Biochemist: The target is a DUF6916 domain-containing protein from Actinomycetota: MTLDLATAAAADFTPHLETPFTASMPAGDDFRLTLVDVCRGAGGPTREQFTLTFAGGPNPPVRQRILRLDHESLGGLDLFLVPIGPGVDGRQRYEAVFA

The starting design is a 94-residue minibinder: GYTVRIAAEKDIDDRLMVAAHIQNDDTGELIAIQPRPLDAFAADMANVEDATVTVDEDTGRVTITIGDVTITVDADGTIRMVDADGKERTRKPQ

Structure prediction before any mutation:
Amino acid sequence: MTLDLATAAAADFTPHLETPFTASMPAGDDFRLTLVDVCRGAGGPTREQFTLTFAGGPNPPVRQRILRLDHESLGGLDLFLVPIGPGVDGRQRYEAVFA
Amino acid sequence: GYTVRIAAEKDIDDRLMVAAHIQNDDTGELIAIQPRPLDAFAADMANVEDATVTVDEDTGRVTITIGDVTITVDADGTIRMVDADGKERTRKPQ
Repeated sequence: MTLDLATAAAADFTPHLETPFTASMPAGDDFRLTLVDVCRGAGGPTREQFTLTFAGGPNPPVRQRILRLDHESLGGLDLFLVPIGPGVDGRQRYEAVFA
Repeated sequence: GYTVRIAAEKDIDDRLMVAAHIQNDDTGELIAIQPRPLDAFAADMANVEDATVTVDEDTGRVTITIGDVTITVDADGTIRMVDADGKERTRKPQ
């Protein structure tokens, strides 16, 4: 079952906090990311604004790019992930922004 | 002015997918276009304030001008960007 990102809401992701996603791209090894935060914004004129934060992946981080994420419940998603540096636990962090 | 982050990559179905963050530097507003096929991305960009979008029917090349920033996305995924300072960058798909 494929989530429609054009209409996705933060509530579609909050049940999946702390669950693993498998990230893949045509070149390179797959890696695991964990959804660690869903931060809701104030909202905008055309859609709910929110940001997903993922933790994990290689060092050095993958540069900003579109990644295919596969999740047991959410299925396959293509997300534009931007690396934001390691968190306090040393794991790389990535953001996907919906605005 | 505008700050643009953009990526173009083939998905597992070999379609060129394009995504972007567009920030208006004056207002702080951020628009995030989720990964979409190039033609749908071009349609989304046409709705962005201050954006002009041209699609070359013969090549499929999409040219976007937003404020002082010019972006060209080729059908093979090559992105060229000239920022407000006139600096040109070219990035090929990964």

Where does it sit?

Structural biologist: On the target's strands, over hydrophobic I66, F80 and V97, with R63, Q64, R65 and D78 nearby. Structures and binding changes alike come from a model's assessment of each interface, not from measurement.

Biochemist: Mutated positions are the binder's, their partners the target's, and the incumbent is the best design so far. Take A to E at position 7 and H to I at 21. A7 touches R65 and F80; H21 touches F80 and V97. Briefly, the effect on binding?

Structural biologist: A predicted improvement, so both mutations stay. E7 hydrogen-bonds to Q64, while I21 keeps the same partners, probably suiting their nonpolar surface better. Either could be responsible.

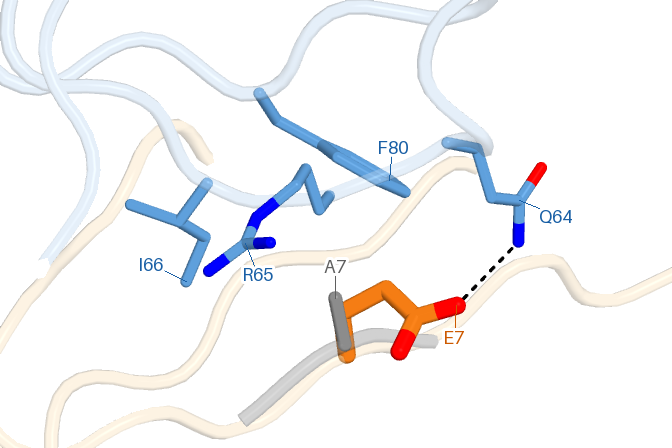
A to E at position 7 near Q64, R65 and F80, with the old side chain gray, the new orange and target residues blue. Here and below, any dashes link polar atoms that lie close in one sampled model; the text goes by what most predictions agree on, which may be fewer bonds.

Biochemist: A to F at position 20 and A to L at 32? A20 grazes F80; A32 lies against V97, F98 and A99, pairing backbones with A99. Stronger than the incumbent, or weaker?

Structural biologist: Much weaker, by prediction, with no reliable placement. Added bulk may push the paired strands apart.

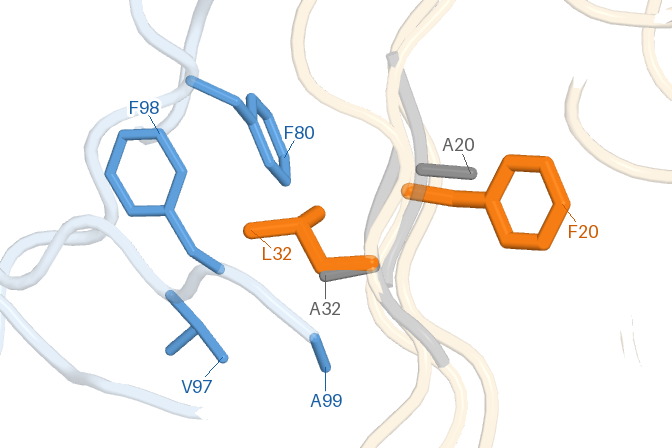
A to F at position 20 and A to L at 32, with F80, V97 and A99.

Biochemist: R to Q at position 5 and Q to V at 34? R5 contacts Q64, F80 and V82; Q34 touches L5 and F98 and hydrogen-bonds to the F80 and V97 backbones. Would binding suffer?

Structural biologist: It is expected to hold steady, and the incumbent stays. Q5 keeps a hydrogen bond to Q64. V34 loses its hydrogen bonds but adds A6, and binder E9 pairs with R63, perhaps compensating.

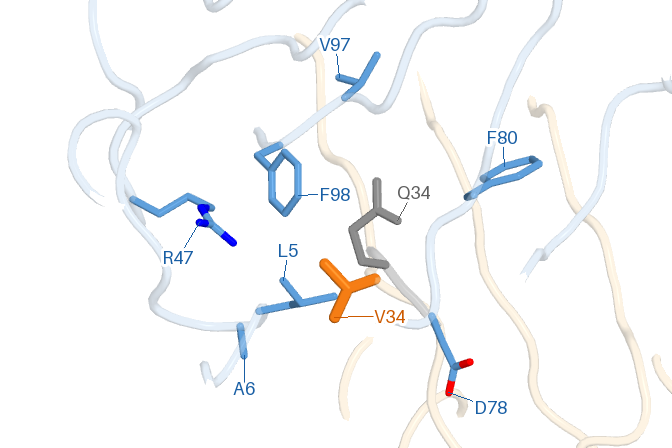
Q to V at position 34, with L5, A6 and F98.

Biochemist: M to I at position 17 and I to T at 31? M17 brushes I66 and D78; I31 brushes A99. An upgrade?

Structural biologist: A predicted upgrade, and both carry forward. Branched, strand-friendly I17 settles against I66 and D78, the likelier explanation, since T31 remains peripheral.

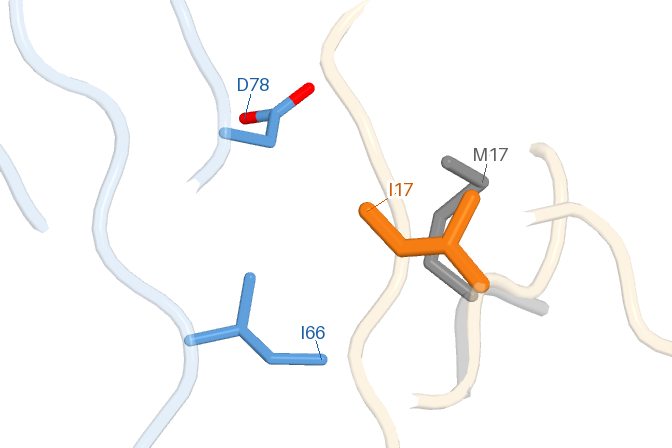
M to I at position 17, with I66 and D78.

Biochemist: Rate A to G at position 8 with L to I at 30. A8 skims I66; L30 skims Q49, V97 and A99.

Structural biologist: Beneficial, the model suggests, so both are kept. I30 rests on A99, while G8 stays marginal. Binder E9 gains P26 and binder R91 gains R63, so the fit may tighten broadly.

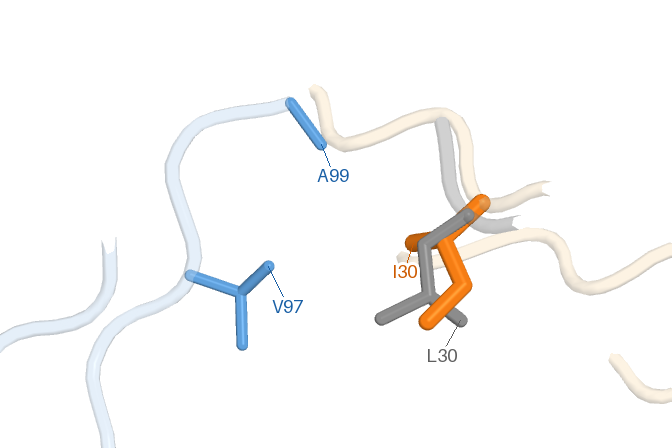
L to I at position 30, with V97 and A99.

Biochemist: Now E to N at position 7 and P to G at 35. In the incumbent, E7 salt-bridges R63, hydrogen-bonds to Q64 and touches R65 and F80; P35 covers I66, D78 and L79. Stronger, weaker or unchanged?

Structural biologist: Predicted far weaker. N7 loses the salt bridge and turns to the I66 backbone. G35 bonds to D78's backbone, but probably cannot replace proline's packing and rigidity.

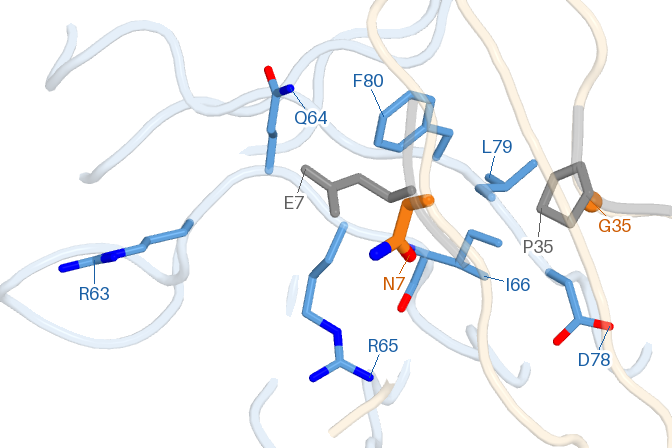
E to N at position 7 and P to G at 35, with R63, I66 and D78.

Biochemist: E to A at position 7, the R63 partner, and R to L at 91, which also lies against R63. And binding?

Structural biologist: Impaired, in the prediction. A7 retains nonpolar contacts and L91 has no steady partner. Removing like-charge repulsion apparently cannot repay losing both R63 contacts.

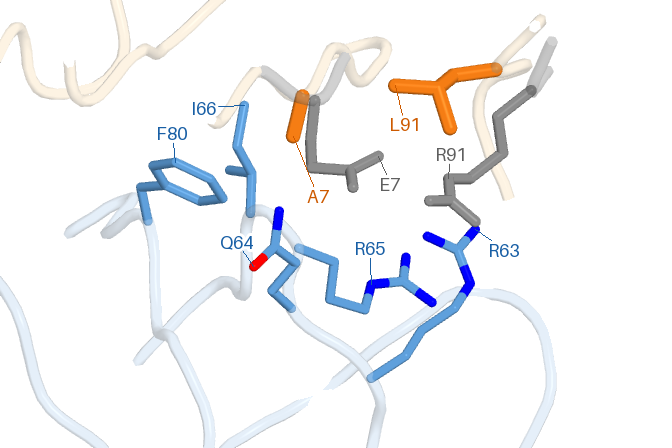
E to A at position 7 and R to L at 91, with R63 and Q64.

Biochemist: E to R at position 7, beside R63, and G to S at 8, skimming I66. Is this mutant stronger or weaker?

Structural biologist: Far weaker, as modelled. S8 stays marginal, and R7 touches Q64, I66 and F80 without a salt bridge. Nearby target arginines probably disfavor positive charge.

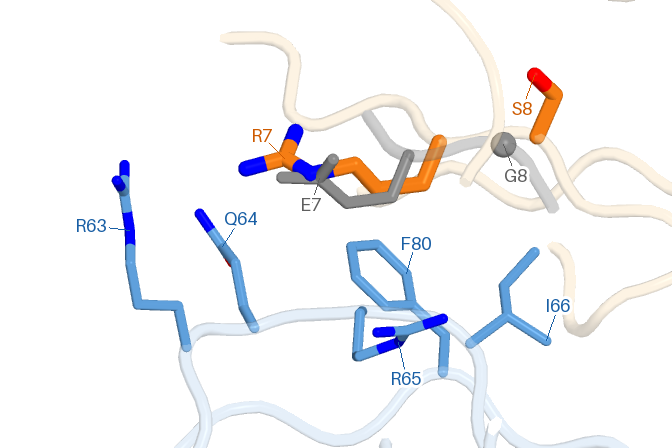
E to R at position 7 and G to S at 8, with R63, R65 and I66.

Biochemist: K to R at position 10 and A to E at 19? K10 has no steady partner; A19 sits on I66 and F80. Would binding suffer?

Structural biologist: Severely, by prediction; no dependable pose emerges. Burying a charge against hydrophobic residues is the likely problem.

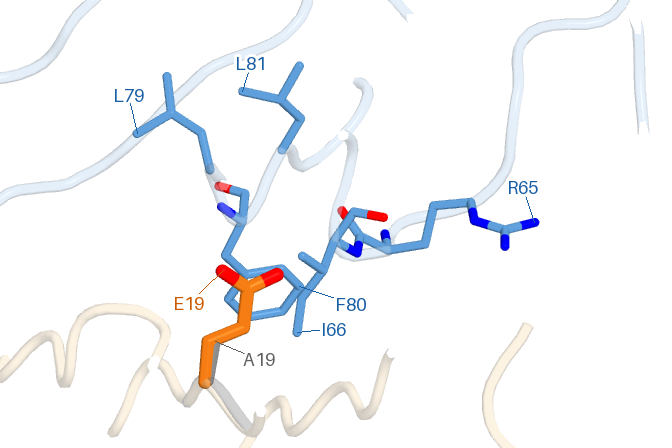
A to E at position 19, laid onto the earlier design's pose, with I66 and F80.

Biochemist: E to F at position 7, by R63 and Q64, and A to Y at 32, against V97 through A99. An upgrade?

Structural biologist: A steep predicted downgrade, with the placement uncertain. F7 cannot form a salt bridge, and tyrosine may crowd the strand pairing.

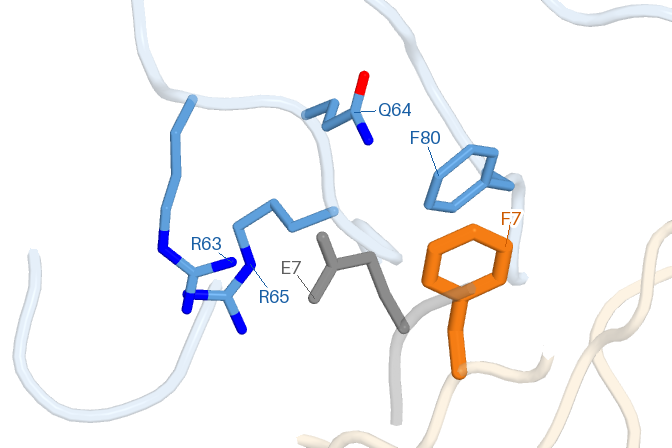
E to F at position 7, with R63, Q64 and F80.

Biochemist: Rate I to M at position 17 with P to N at 35. Both currently touch I66 and D78, and P35 also L79.

Structural biologist: Very harmful, the model suggests. M17 only grazes I66 and N35 loses L79, plausibly loosening the same patch twice.

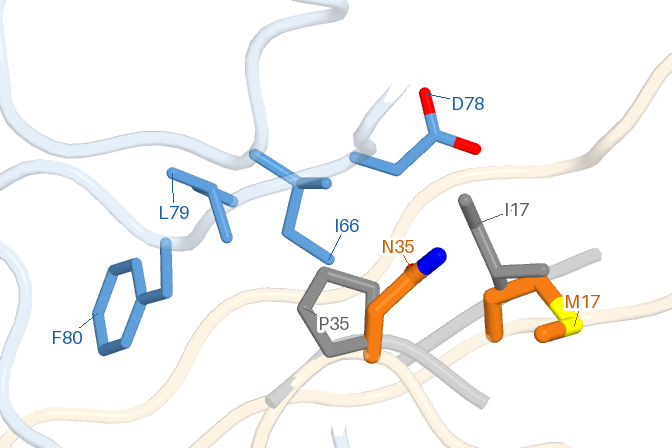
I to M at position 17 and P to N at 35, with I66, D78 and L79.

Biochemist: E to S at position 9 and P to K at 35? E9 salt-bridges R65 and touches P26 and I66; P35 spans I66, D78 and L79. Stronger, weaker or unchanged?

Structural biologist: Much weaker, as computed. S9 keeps only I66. K35 salt-bridges D78, which apparently cannot offset the lost packing and R65 pairing.

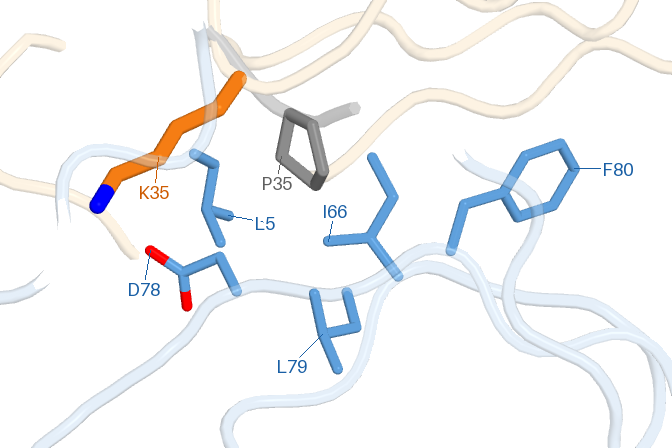
P to K at position 35, with I66, D78 and L79.

Biochemist: R to F at position 5, on Q64, F80 and V82, and E to Q at 7, paired with R63. The effect?

Structural biologist: Heavy predicted impairment. Both hydrogen bonds to Q64 disappear, as does the salt bridge. Glutamine has glutamate's shape, hinting that charge matters, though F5 may share the blame.

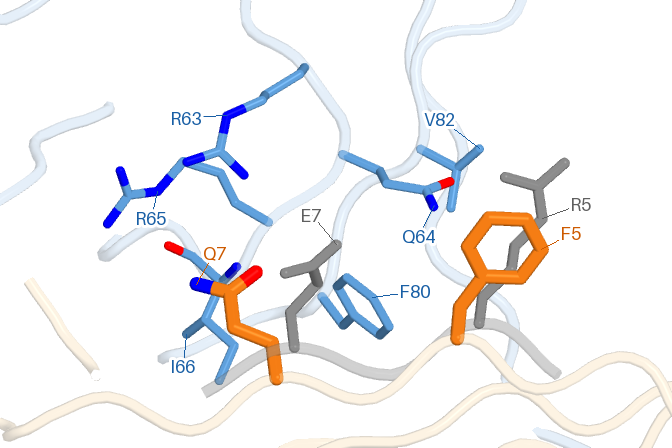
R to F at position 5 and E to Q at 7, with R63, Q64 and F80.

Biochemist: Q to E at position 34, bonded to the F80 and V97 backbones, and R to D at 91, against R63. Stronger or weaker?

Structural biologist: Predicted weaker. E34 trades those bonds for a salt bridge with R47, and D91 finds no steady partner despite its complementary charge, perhaps being too short.

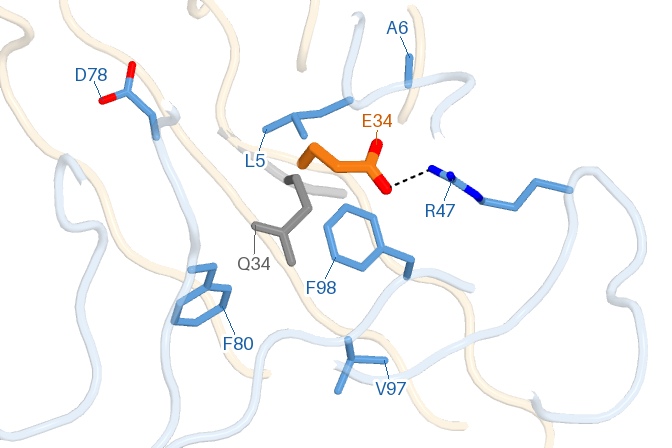
Q to E at position 34, with R47, F80 and V97.

Biochemist: I to V at position 30 and A to Q at 32, both touching A99. Would binding suffer?

Structural biologist: Greatly, the model predicts, and it cannot place the binder confidently. This echoes the other enlargements at 32, though none occurs alone.

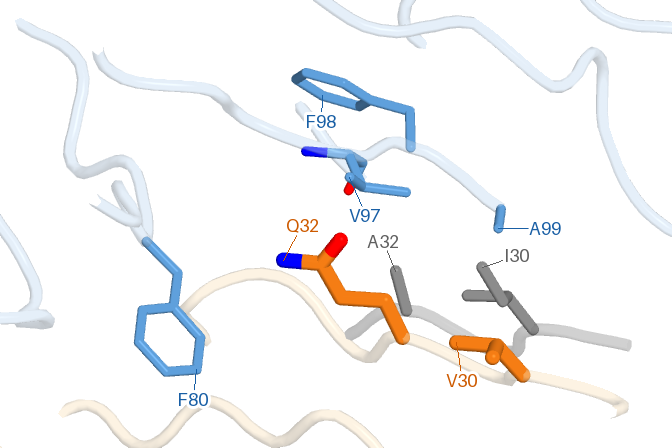
I to V at position 30 and A to Q at 32, with V97, F98 and A99.

Biochemist: E to H at position 7, paired with R63, and Q to N at 34, bonded to F80 and V97. An upgrade?

Structural biologist: A large predicted downgrade. H7 turns to the I66 backbone, and shorter N34 loses its bond to F80. The missing salt bridge is again a suspect.

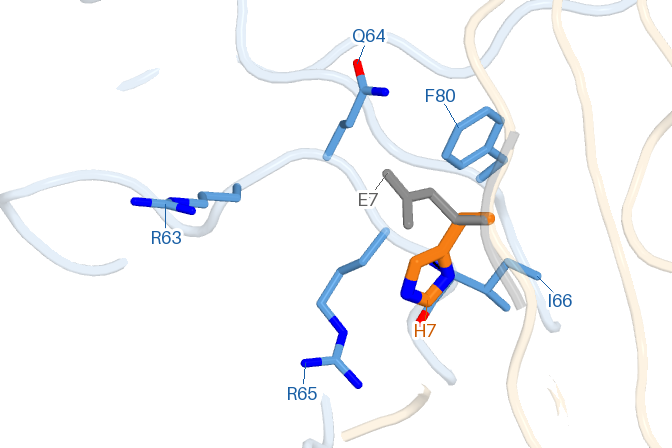
E to H at position 7, with R63, Q64 and I66.

Biochemist: Rate Q to M at position 34, the F80 and V97 backbone partner, with R to Q at 91, against R63.

Structural biologist: Harmful, by prediction. M34 keeps L5 and F98 without hydrogen bonds, and Q91 hardly reaches R63. Since the earlier valine mutant holds steady without those bonds, position 91 may contribute.

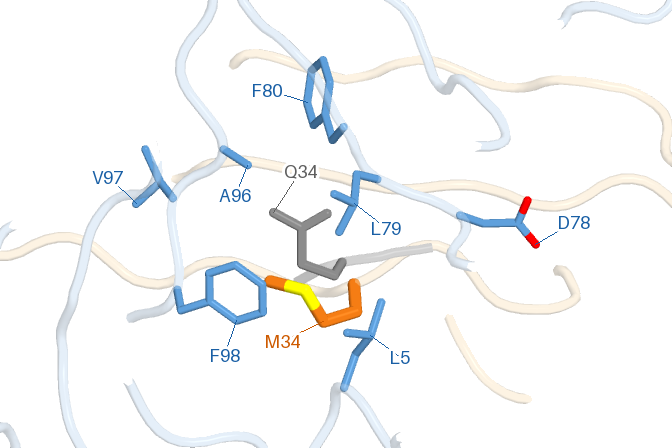
Q to M at position 34, with L5, V97 and F98.

Biochemist: Which design is best overall?

Structural biologist: The incumbent carrying E7, G8, I17, I21, I30 and T31, with a confident interface and far better predicted binding than the start: GYTVRIEGEKDIDDRLIVAAIIQNDDTGEITAIQPRPLDAFAADMANVEDATVTVDEDTGRVTITIGDVTITVDADGTIRMVDADGKERTRKPQ

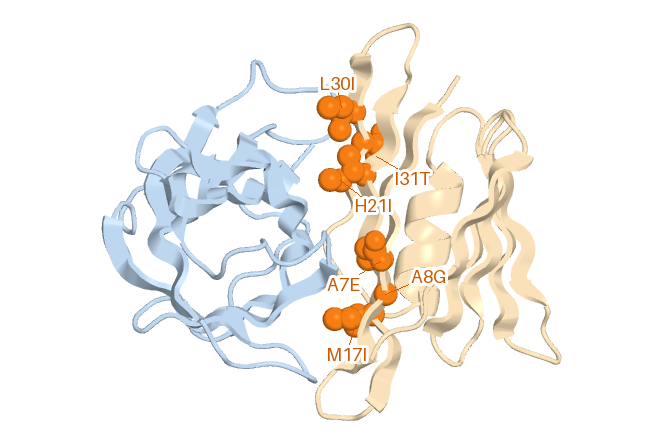
The final complex, target pale blue and binder pale orange, with changed side chains as orange spheres.

Biochemist: What does this target want?

Structural biologist: Mutations come in pairs, so individual roles are inferred. The predictions favor acidic binder residues at 7 and 9, facing target R63 and R65, and isoleucines at 17, 21 and 30, against target I66, F80, V97 and A99. They favor small alanines at 19 and 32, proline at 35 over target I66 and L79, and arginine at 91. Binder R5 and Q34 supply hydrogen bonds, though glutamine and valine respectively are tolerated together. The predictions disfavor removing the acid at 7, burying charge at 19, enlarging 32 and replacing the proline.